# Side-chain edits to a nanobody modelled against a cro/C1-type helix-turn-helix protein

The target was a protein containing a cro/C1-type helix-turn-helix domain, and the sequence used may represent only part of it. The binding site lay near its N-terminus, spanning helical surface and an adjoining loop. The binder was a 119-residue nanobody. All structures and binding effects described here were predicted by computation, and none was measured.

Target sequence: MHIRWKLRMAAAQREVWTGTQLRRLLAERGGLELSSASVSALFTKEPSQIKLSTLLALCAALDCTPNDLFDLDTTPDRVPAEPSAPTASEPAARRVGGRSMPPV

Starting nanobody: QVQLAETGGGLVQPGGARTLSCAASESVSNMNAIGWYRQAPGKPRELVAGIQKDGGIAYGDSLKGRFTISRDNAANTVNLQMNNLAPEDTALYYCNAFMKRGGKIEQYWGQGTQVTVSS

Computed backbone of the complex, before any changes:
């Protein structure tokens, strides 16, 4: 099982390659003003957590869904049999990860 | 103004390979991002691949690992190696670049090179 942050790909699909572009879109479409350093970190670092308000602003900025920003595989390992070739193909963006629980 | 010139297009048979090259009028190492988009008739333009100044790379979802982008600073080009080509890869391929000037990001496009995959 794994999760990957794919903001760079989602932004690039929408002709957004730089922190300057994303910062402008976050402010204009997402109502979120971040420093240049914070925006750069979104491109360069895999976050361990993200605020829902930031996630919403990113989706608004890029006209995308949360599934466009994450790549995940929730396929469990098999223990009682010899490991088969993993189906580590890219999971569909619409799949719900086992760690994606609503906050309580 | 940055000028971008694409070469390497043409007719190719299914399963074939081709390398596209984008030559720039300014140093490709100074571009904030440079890469390739494509557009087939009746379809929206889509990402093929791009490389950022810091070396970050993104590929379009539809490529299935068949394409590789590289930056050649000595030749001042960005190259797209395309393998196992199929008819759905038929499109006009555009070089695209972004450069920060005076606090603003400027975007540049080449005129495009046609790749046609037919049996």
């Amino acid at each position: 099982m794994h999760i990957r942050w794919k903001l760079r790909m989602a932004a690039a699909q929408r002709e957004v390659w730089t922190g300057t572009q994303l910062r402008r879109l976050l402010a204009e479409r997402g109502g979120l003003e971040l420093s240049s350093a914070s925006v750069s970190a979104l491109f360069t670092k895999e976050p361990s957590q993200i605020k829902l308000s930031t996630l919403l602003a990113l989706c608004a900025a890029l006209d995308c869904t949360p599934n466009d920003l994450f790549d995940l595989d929730t396929t469990p390992d098999r223990v009682p049999a010899e490991p088969s070739a993993p189906t580590a193909s890219e999971p569909a963006a619409r799949r719900v990860g086992g760690r994606s629980m609503p906050p309580v | 103004q940055v000028q971008l010139a694409e070469t390497g297009g043409g007719l190719v048979q299914p399963g074939g390979a081709r390398t596209l090259s984008c030559a720039a009028s300014e140093s490709v190492s100074n571009m904030n991002a440079i890469g390739w988009y494509r557009q087939a008739p009746g379809k929206p333009r889509e990402l093929v691949a791009g490389i950022q100044k810091d070396g970050g790379i993104a590929y379009g979802d539809s490529l299935k690992g068949r394409f590789t982008i590289s930056r050649d600073n000595a030749a001042n080009t960005v190259n797209l190696q395309m393998n196992n080509l199929a008819p759905e890869d038929t499109a006009l391929y555009y070089c695209n670049a972004f450069m920060k000037r005076g606090g603003k990001i400027e975007q540049y496009w080449g005129q495009g090179t046609q790749v046609t995959v037919s049996s």

Residues are numbered sequentially along each chain, without an antibody numbering scheme. In the starting model, the target's loop residue W17 was surrounded by the binder's A33, Y37, L47, Q52, A58 and F98. The acidic target residue E15 formed a salt bridge with binder R45 and a hydrogen bond with binder Q107. Target R8 met CDR2 on one flank, while target T18, T20 and Q21 met CDR3 on the other.

A script chose the edits, all of them in the binder. Each design was built from and compared with the best so far, called the reference. Because edits came in pairs, their individual effects could only be inferred.

## 1. Design with Q52→F and I57→F

Carrying Q52→F and I57→F in CDR2, the nanobody was predicted to be a far weaker binder than the reference. Q52 had hydrogen-bonded to target R8 and the backbone of target W17, whereas I57 only grazed R8. Phenylalanine can form neither bond and adds bulk, which may explain why no reliable complex emerged.

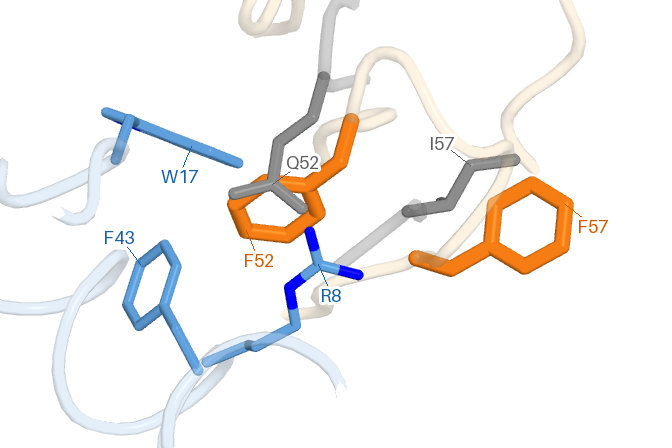
Q52→F and I57→F beside target R8, W17 and F43, with old side chains gray, new ones orange and target residues blue. Each close-up shows one of several predicted models, with close polar atoms joined by dashes; the text follows the consensus of the predictions, so the two can differ.

## 2. Design with N32→V and G103→S

With N32→V in CDR1 and G103→S in CDR3, the modelled interaction was weaker than that of the reference. V32 lay against target T18 as asparagine had, and position 103 made no lasting contact in either form. Elsewhere, binder F98 lost target Q21 and binder I105 lost T18 and T20. Replacing a flexible glycine may have shifted CDR3.

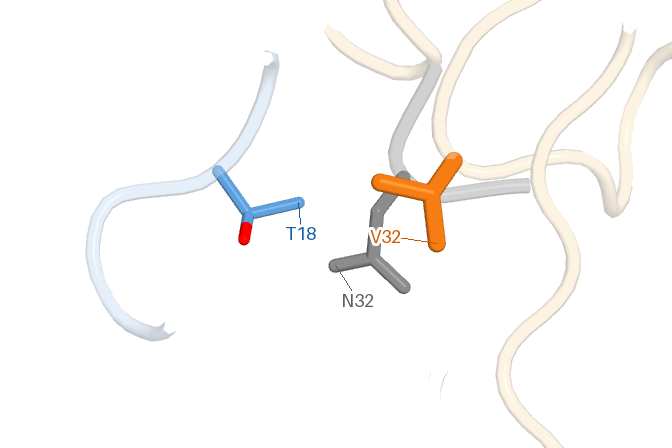
N32→V beside target T18.

## 3. Design with D54→N and I105→F

Engineered into the reference, D54→N in CDR2 and I105→F in CDR3 greatly loosened predicted binding. D54 had no persistent partner, but I105 had rested against target T18, T20 and Q21. The complex could no longer be placed with confidence. An aromatic ring may have been too large there, although the lost charge could also have mattered.

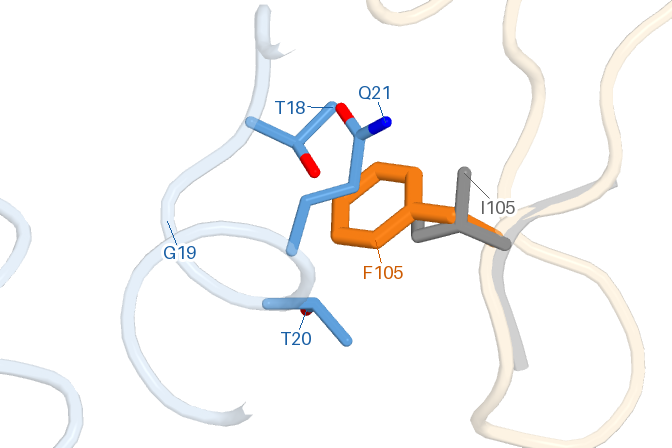
I105→F laid onto the earlier design's pose, with target T18, G19, T20 and Q21.

## 4. Design with F98→Y and I105→T

The CDR3 edits F98→Y and I105→T left predicted affinity about as it was. Y98 kept phenylalanine's contacts with target E15, W17 and Q21, as suited a conserved ring. T105 gave up target T20 but hydrogen-bonded to T18, which binder K100 now also touched. These changes apparently balanced, and neither edit was retained.

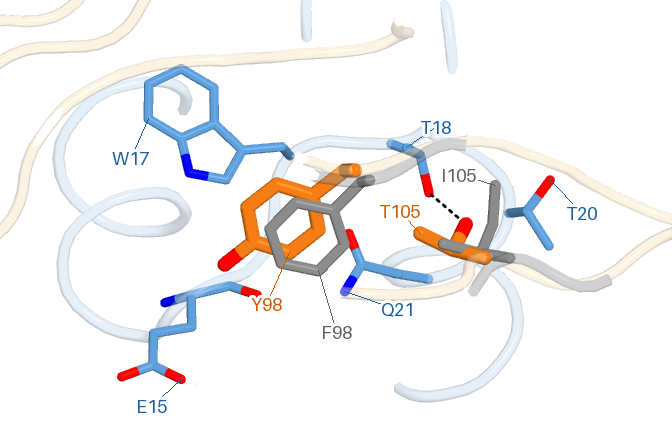
F98→Y and I105→T with target E15, W17, T18, T20 and Q21.

## 5. Design with G50→Y and F98→V

The G50→Y, F98→V variant was predicted to bind far less tightly than the reference. G50, in CDR2, had just brushed target W17, while F98 spanned E15, W17 and Q21. No dependable binding mode was found. Tyrosine may have crowded the tryptophan on one side while the short valine left a gap on another.

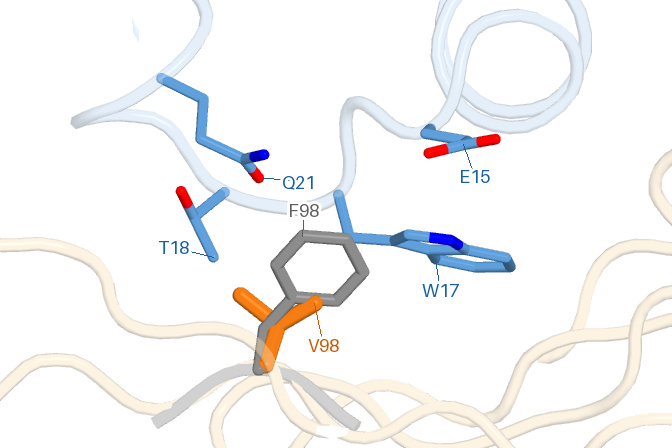
F98→V laid onto the earlier design's pose, with target E15, W17, T18 and Q21.

## 6. Design with Q52→F and Q107→E

Carrying Q52→F and Q107→E, the nanobody was expected to be a much weaker binder, and its placement was uncertain. Phenylalanine again removed the groups that had bonded to target R8 and W17. In CDR3, Q107 had hydrogen-bonded to target E15, and a glutamate there would probably repel that like charge.

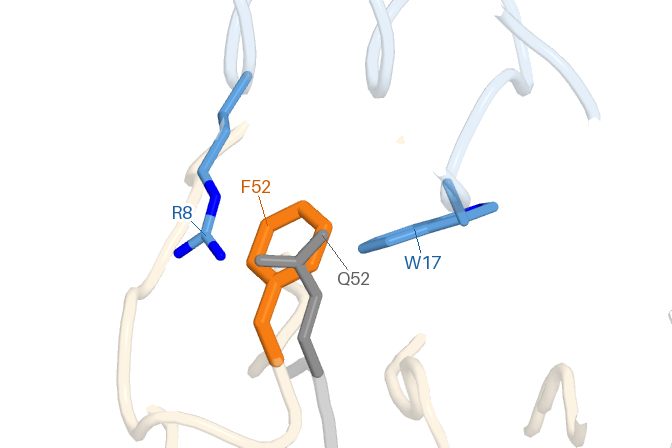
Q52→F beside target R8 and W17.

## 7. Design with Q52→F and A58→T

With Q52→F and A58→T, the computed interaction was weaker than that of the reference. A58, in CDR2, had touched target R8 and W17, but the model was too uncertain to assign new contacts. F52 had now accompanied poorer predictions with three different partners, which cast suspicion on it.

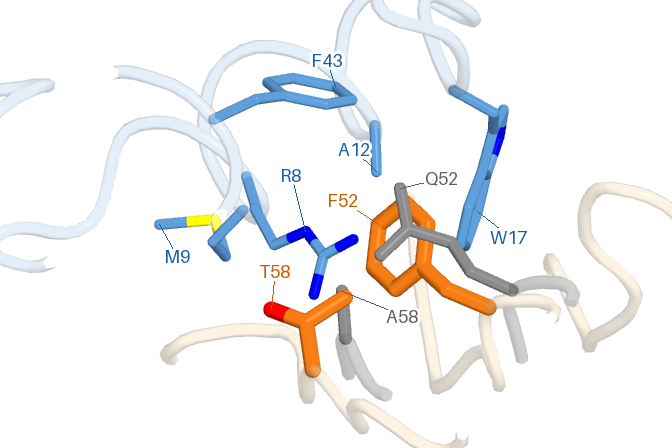
A58→T and Q52→F with target R8, M9, A12, W17 and F43.

## 8. Design with A58→T and Y59→V

Introduced into the reference, A58→T and Y59→V in CDR2 tightened predicted binding. T58 kept target W17 and exchanged R8 for M9, its extra methyl group plausibly suiting these nonpolar side chains. Position 59 only skimmed M9 before and after, making threonine the likelier contributor. Both edits were carried forward in the new reference.

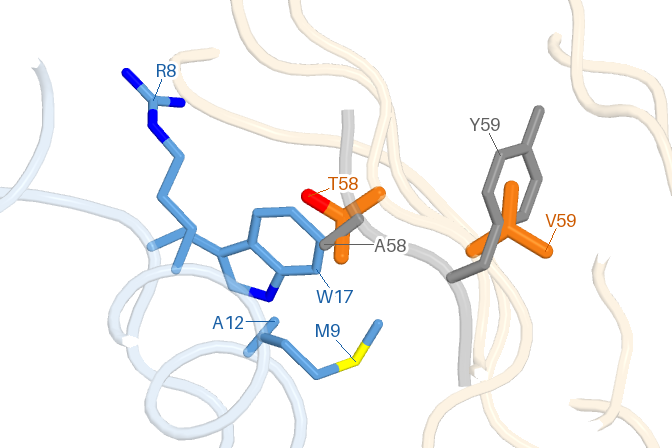
A58→T and Y59→V with target R8, M9, A12 and W17.

## 9. Design with Q52→H and I105→V

Q52→H and I105→V greatly improved predicted affinity. H52 gave up glutamine's hydrogen bonds but lay against target R8 and W17, so those bonds were evidently dispensable. Its ring, smaller and more polar than phenylalanine's, may have fitted this site better. The shorter V105 retained target T18, T20 and Q21.

Nearby, binder D54 gained a salt bridge with target R8, and binder K100 a hydrogen bond to T20. The smaller valine and the new ring may together have let the loops settle closer. This design became the reference, with both edits kept.

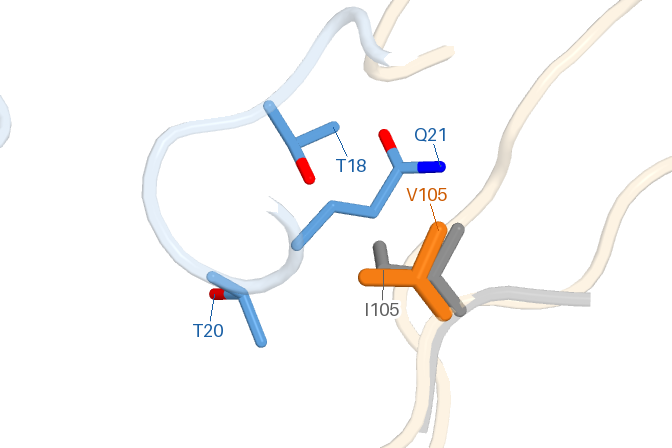
I105→V with target T18, T20 and Q21.

## 10. Design with I51→F and D54→R

The I51→F, D54→R variant was predicted to bind far less tightly than the reference, and it adopted a different pose. Position 51, in CDR2, lost its marginal contact with target W17. Charge reversal at 54 removed the salt bridge and probably introduced repulsion from target R8. The arginine ended up only loosely near E15, W17 and Q21.

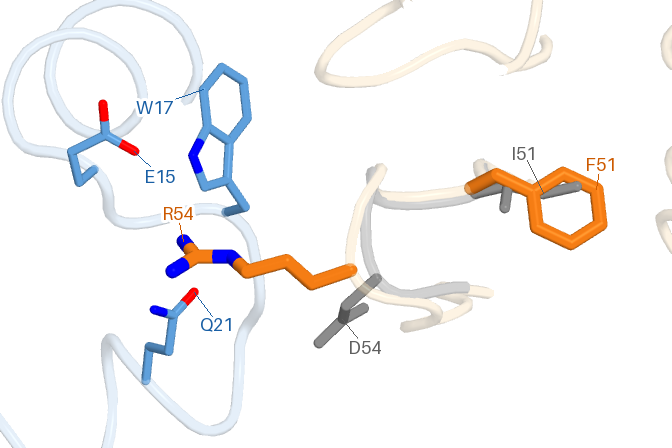
D54→R and I51→F with target E15, W17 and Q21, the old binder laid onto the new pose.

## 11. Design with D54→F and T58→R

Carrying D54→F and T58→R, the nanobody was expected to be a far weaker binder, with no trustworthy pose. Phenylalanine could not replace aspartate's salt bridge to target R8. Arginine put a long, positive side chain near R8, where threonine had fitted against M9 and W17. Either change could have disrupted this flank.

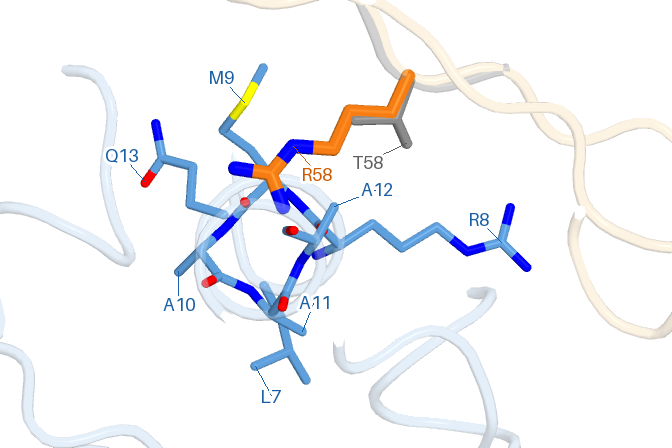
T58→R laid onto the earlier design's pose, with target residues L7 to Q13.

## 12. Design with T58→G and F98→A

With T58→G and F98→A, the modelled interaction was much weaker than that of the reference. Both original side chains had touched target W17, with T58 also reaching M9, and F98 reaching E15 and Q21. Shortening both probably left the tryptophan poorly enclosed, and no convincing complex formed.

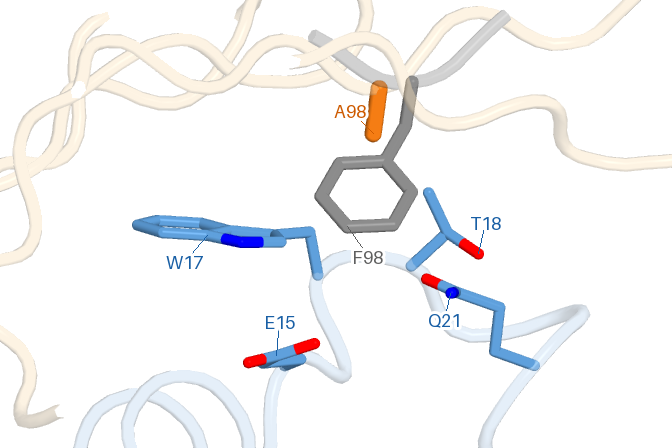
F98→A with target E15, W17, T18 and Q21.

## 13. Design with G56→Q and T58→L

Engineered into the reference, the CDR2 edits G56→Q and T58→L roughly preserved predicted binding. Q56 hydrogen-bonded to target R8, which glycine had only grazed. L58 kept M9 and W17 and added R8, while binder H52 reached target F43. The added contacts did not explain the lack of gain, and the reference stood.

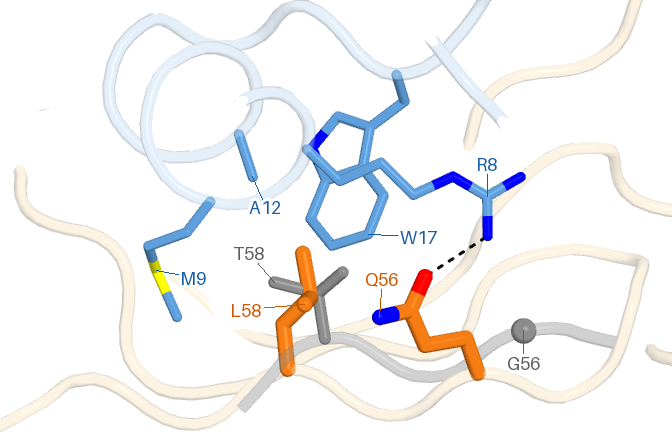
T58→L and G56→Q with target R8, M9, A12 and W17.

## 14. Design with F98→G and K100→I

The CDR3 edits F98→G and K100→I sharply weakened predicted affinity. G98 kept none of the ring's contacts, and I100 touched target T18 in place of lysine's hydrogen bond to T20. Binder T58 also lost W17, V105 lost T18, and Q107 lost its bond to E15. The ring may thus have helped position its neighbours.

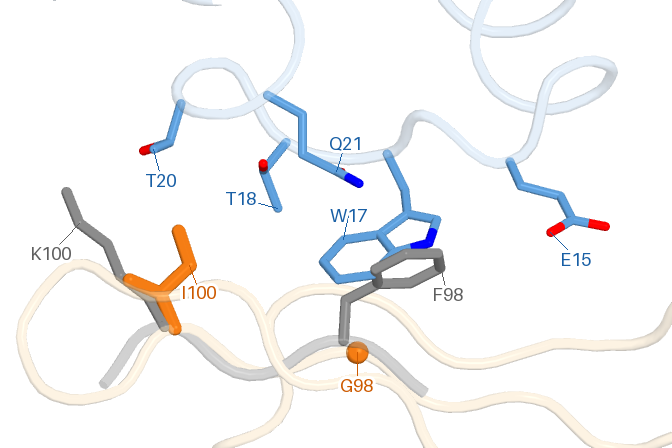
F98→G and K100→I with target E15, W17, T18, T20 and Q21.

## 15. Design with G50→D and H52→R

The G50→D, H52→R variant was predicted to bind far less tightly than the reference. In an altered pose, D50 formed a salt bridge with target R8, and R52 lay against W17 and T18, whereas histidine had met R8 and W17. Crowding beside W17, or repulsion between the arginines, may have displaced the binder.

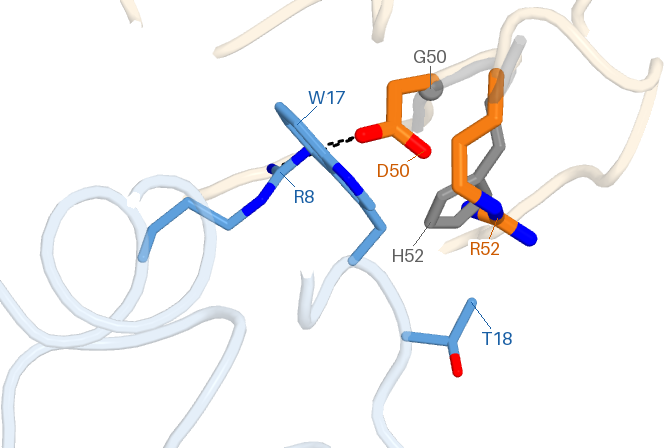
H52→R and G50→D with target R8, W17 and T18, the old binder laid onto the new pose.

## 16. Design with D54→Y and F98→R

Carrying D54→Y and F98→R, the nanobody was expected to be a much weaker binder, and its position was unresolved. Tyrosine removed the charge that had paired with target R8. Arginine might in principle have paired with target E15, but was probably a poor substitute for a nonpolar ring against W17.

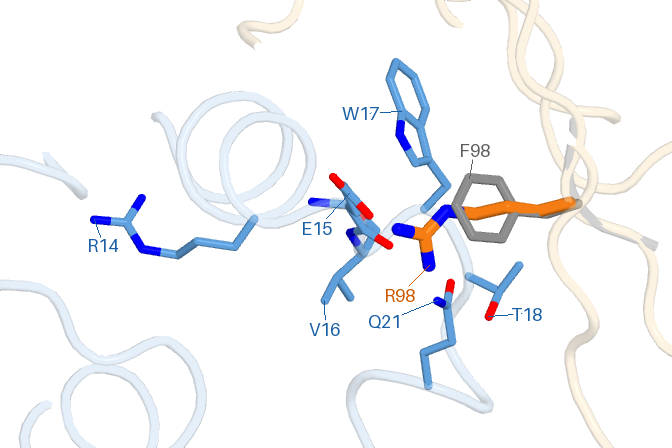
F98→R laid onto the earlier design's pose, with target R14 to T18 and Q21.

## 17. Design with H52→Q and F98→K

With H52→Q and F98→K, the computed interaction was far weaker than that of the reference. The first edit gave up histidine's ring beside target R8 and W17, and the second put a flexible, charged chain against W17. Glutamine had supported a defined complex earlier, so lysine was the likelier reason none emerged here.

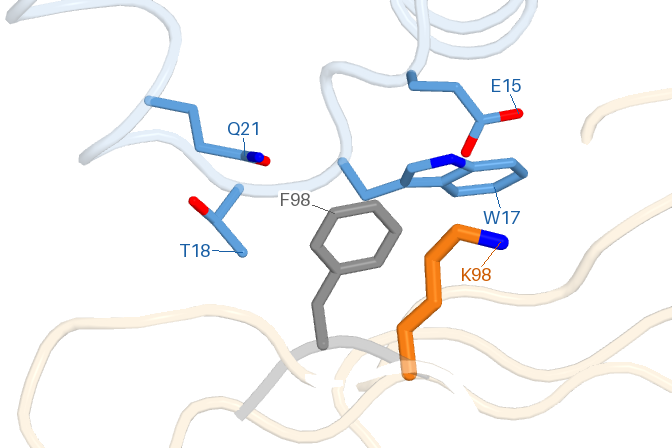
F98→K with target E15, W17, T18 and Q21.

## 18. Design with G50→E and Q107→H

Introduced into the reference, G50→E and Q107→H greatly loosened predicted binding and changed the pose. E50 formed a salt bridge with target R8, while H107 lost glutamine's bond to E15 and only brushed M9. As with aspartate, the new ion pair came with a displaced binder, suggesting little room beside W17.

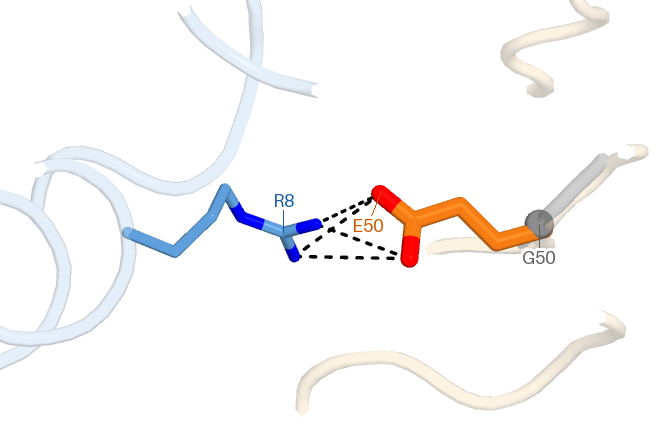
G50→E with target R8, the old binder laid onto the new pose.

## 19. Design with F98→L and G103→E

F98→L and G103→E weakened predicted affinity. Leucine kept target W17 but lost E15 and Q21, and position 103 remained at the fringe of T20. Binder Y37 gained packing against W17, but V105 lost T18 and Q107 lost its bond to E15. A smaller nonpolar side chain seemed to replace the ring only in part.

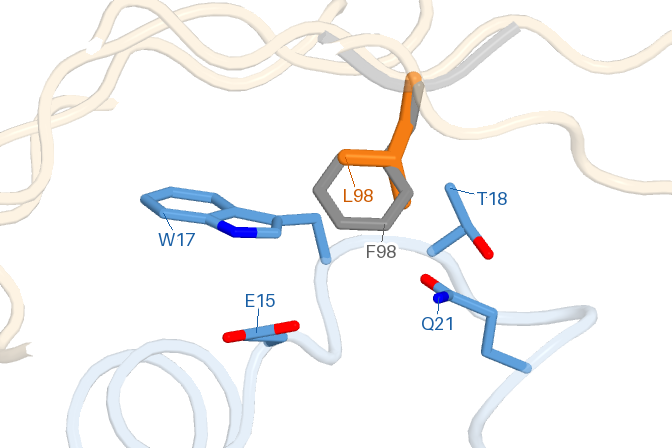
F98→L with target E15, W17, T18 and Q21.

## The resulting binder and the target's preferences

Design 9 was the best overall, carrying Q52→H, A58→T, Y59→V and I105→V. It was predicted to bind far better than the starting nanobody, through a confidently modelled interface that also included a salt bridge between binder D61 and target K6.

Final nanobody: QVQLAETGGGLVQPGGARTLSCAASESVSNMNAIGWYRQAPGKPRELVAGIHKDGGITVGDSLKGRFTISRDNAANTVNLQMNNLAPEDTALYYCNAFMKRGGKVEQYWGQGTQVTVSS

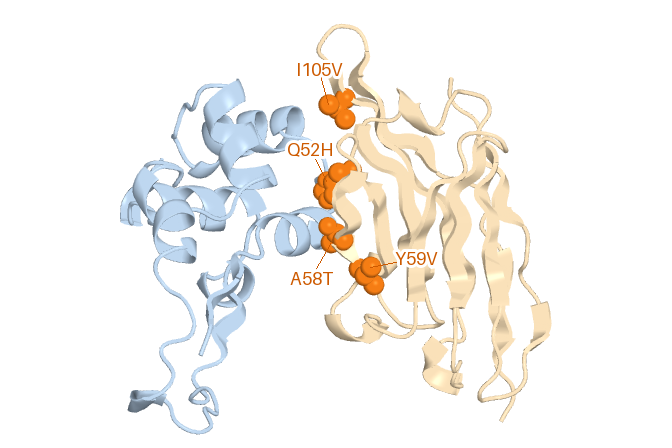
The whole final complex, with the target pale blue, the binder pale orange and side chains that differ from the start as orange spheres.

The predictions favored close enclosure of target W17. This meant an aromatic ring at binder position 98, either phenylalanine or tyrosine, together with histidine at 52 and a medium-sized, uncharged residue such as threonine or leucine at 58. Binder A33, Y37 and L47 completed the enclosure but were never varied.

Around this core, the models favored complementary polar groups. Binder D54 paired with target R8, K100 bonded to T20, and Q107 joined the unvaried R45 and W109 around E15. A compact, branched side chain at 105, valine in the best design, suited target T18, T20 and Q21.

Subject to the pairing of edits, the predictions argued against replacing glycine at 50 or 103, phenylalanine at 52 or 105, arginine at 52, 54 or 58, an acid at 107, and small or charged residues at 98. New contacts were not enough in themselves, and the favored designs kept the original arrangement around W17 and E15.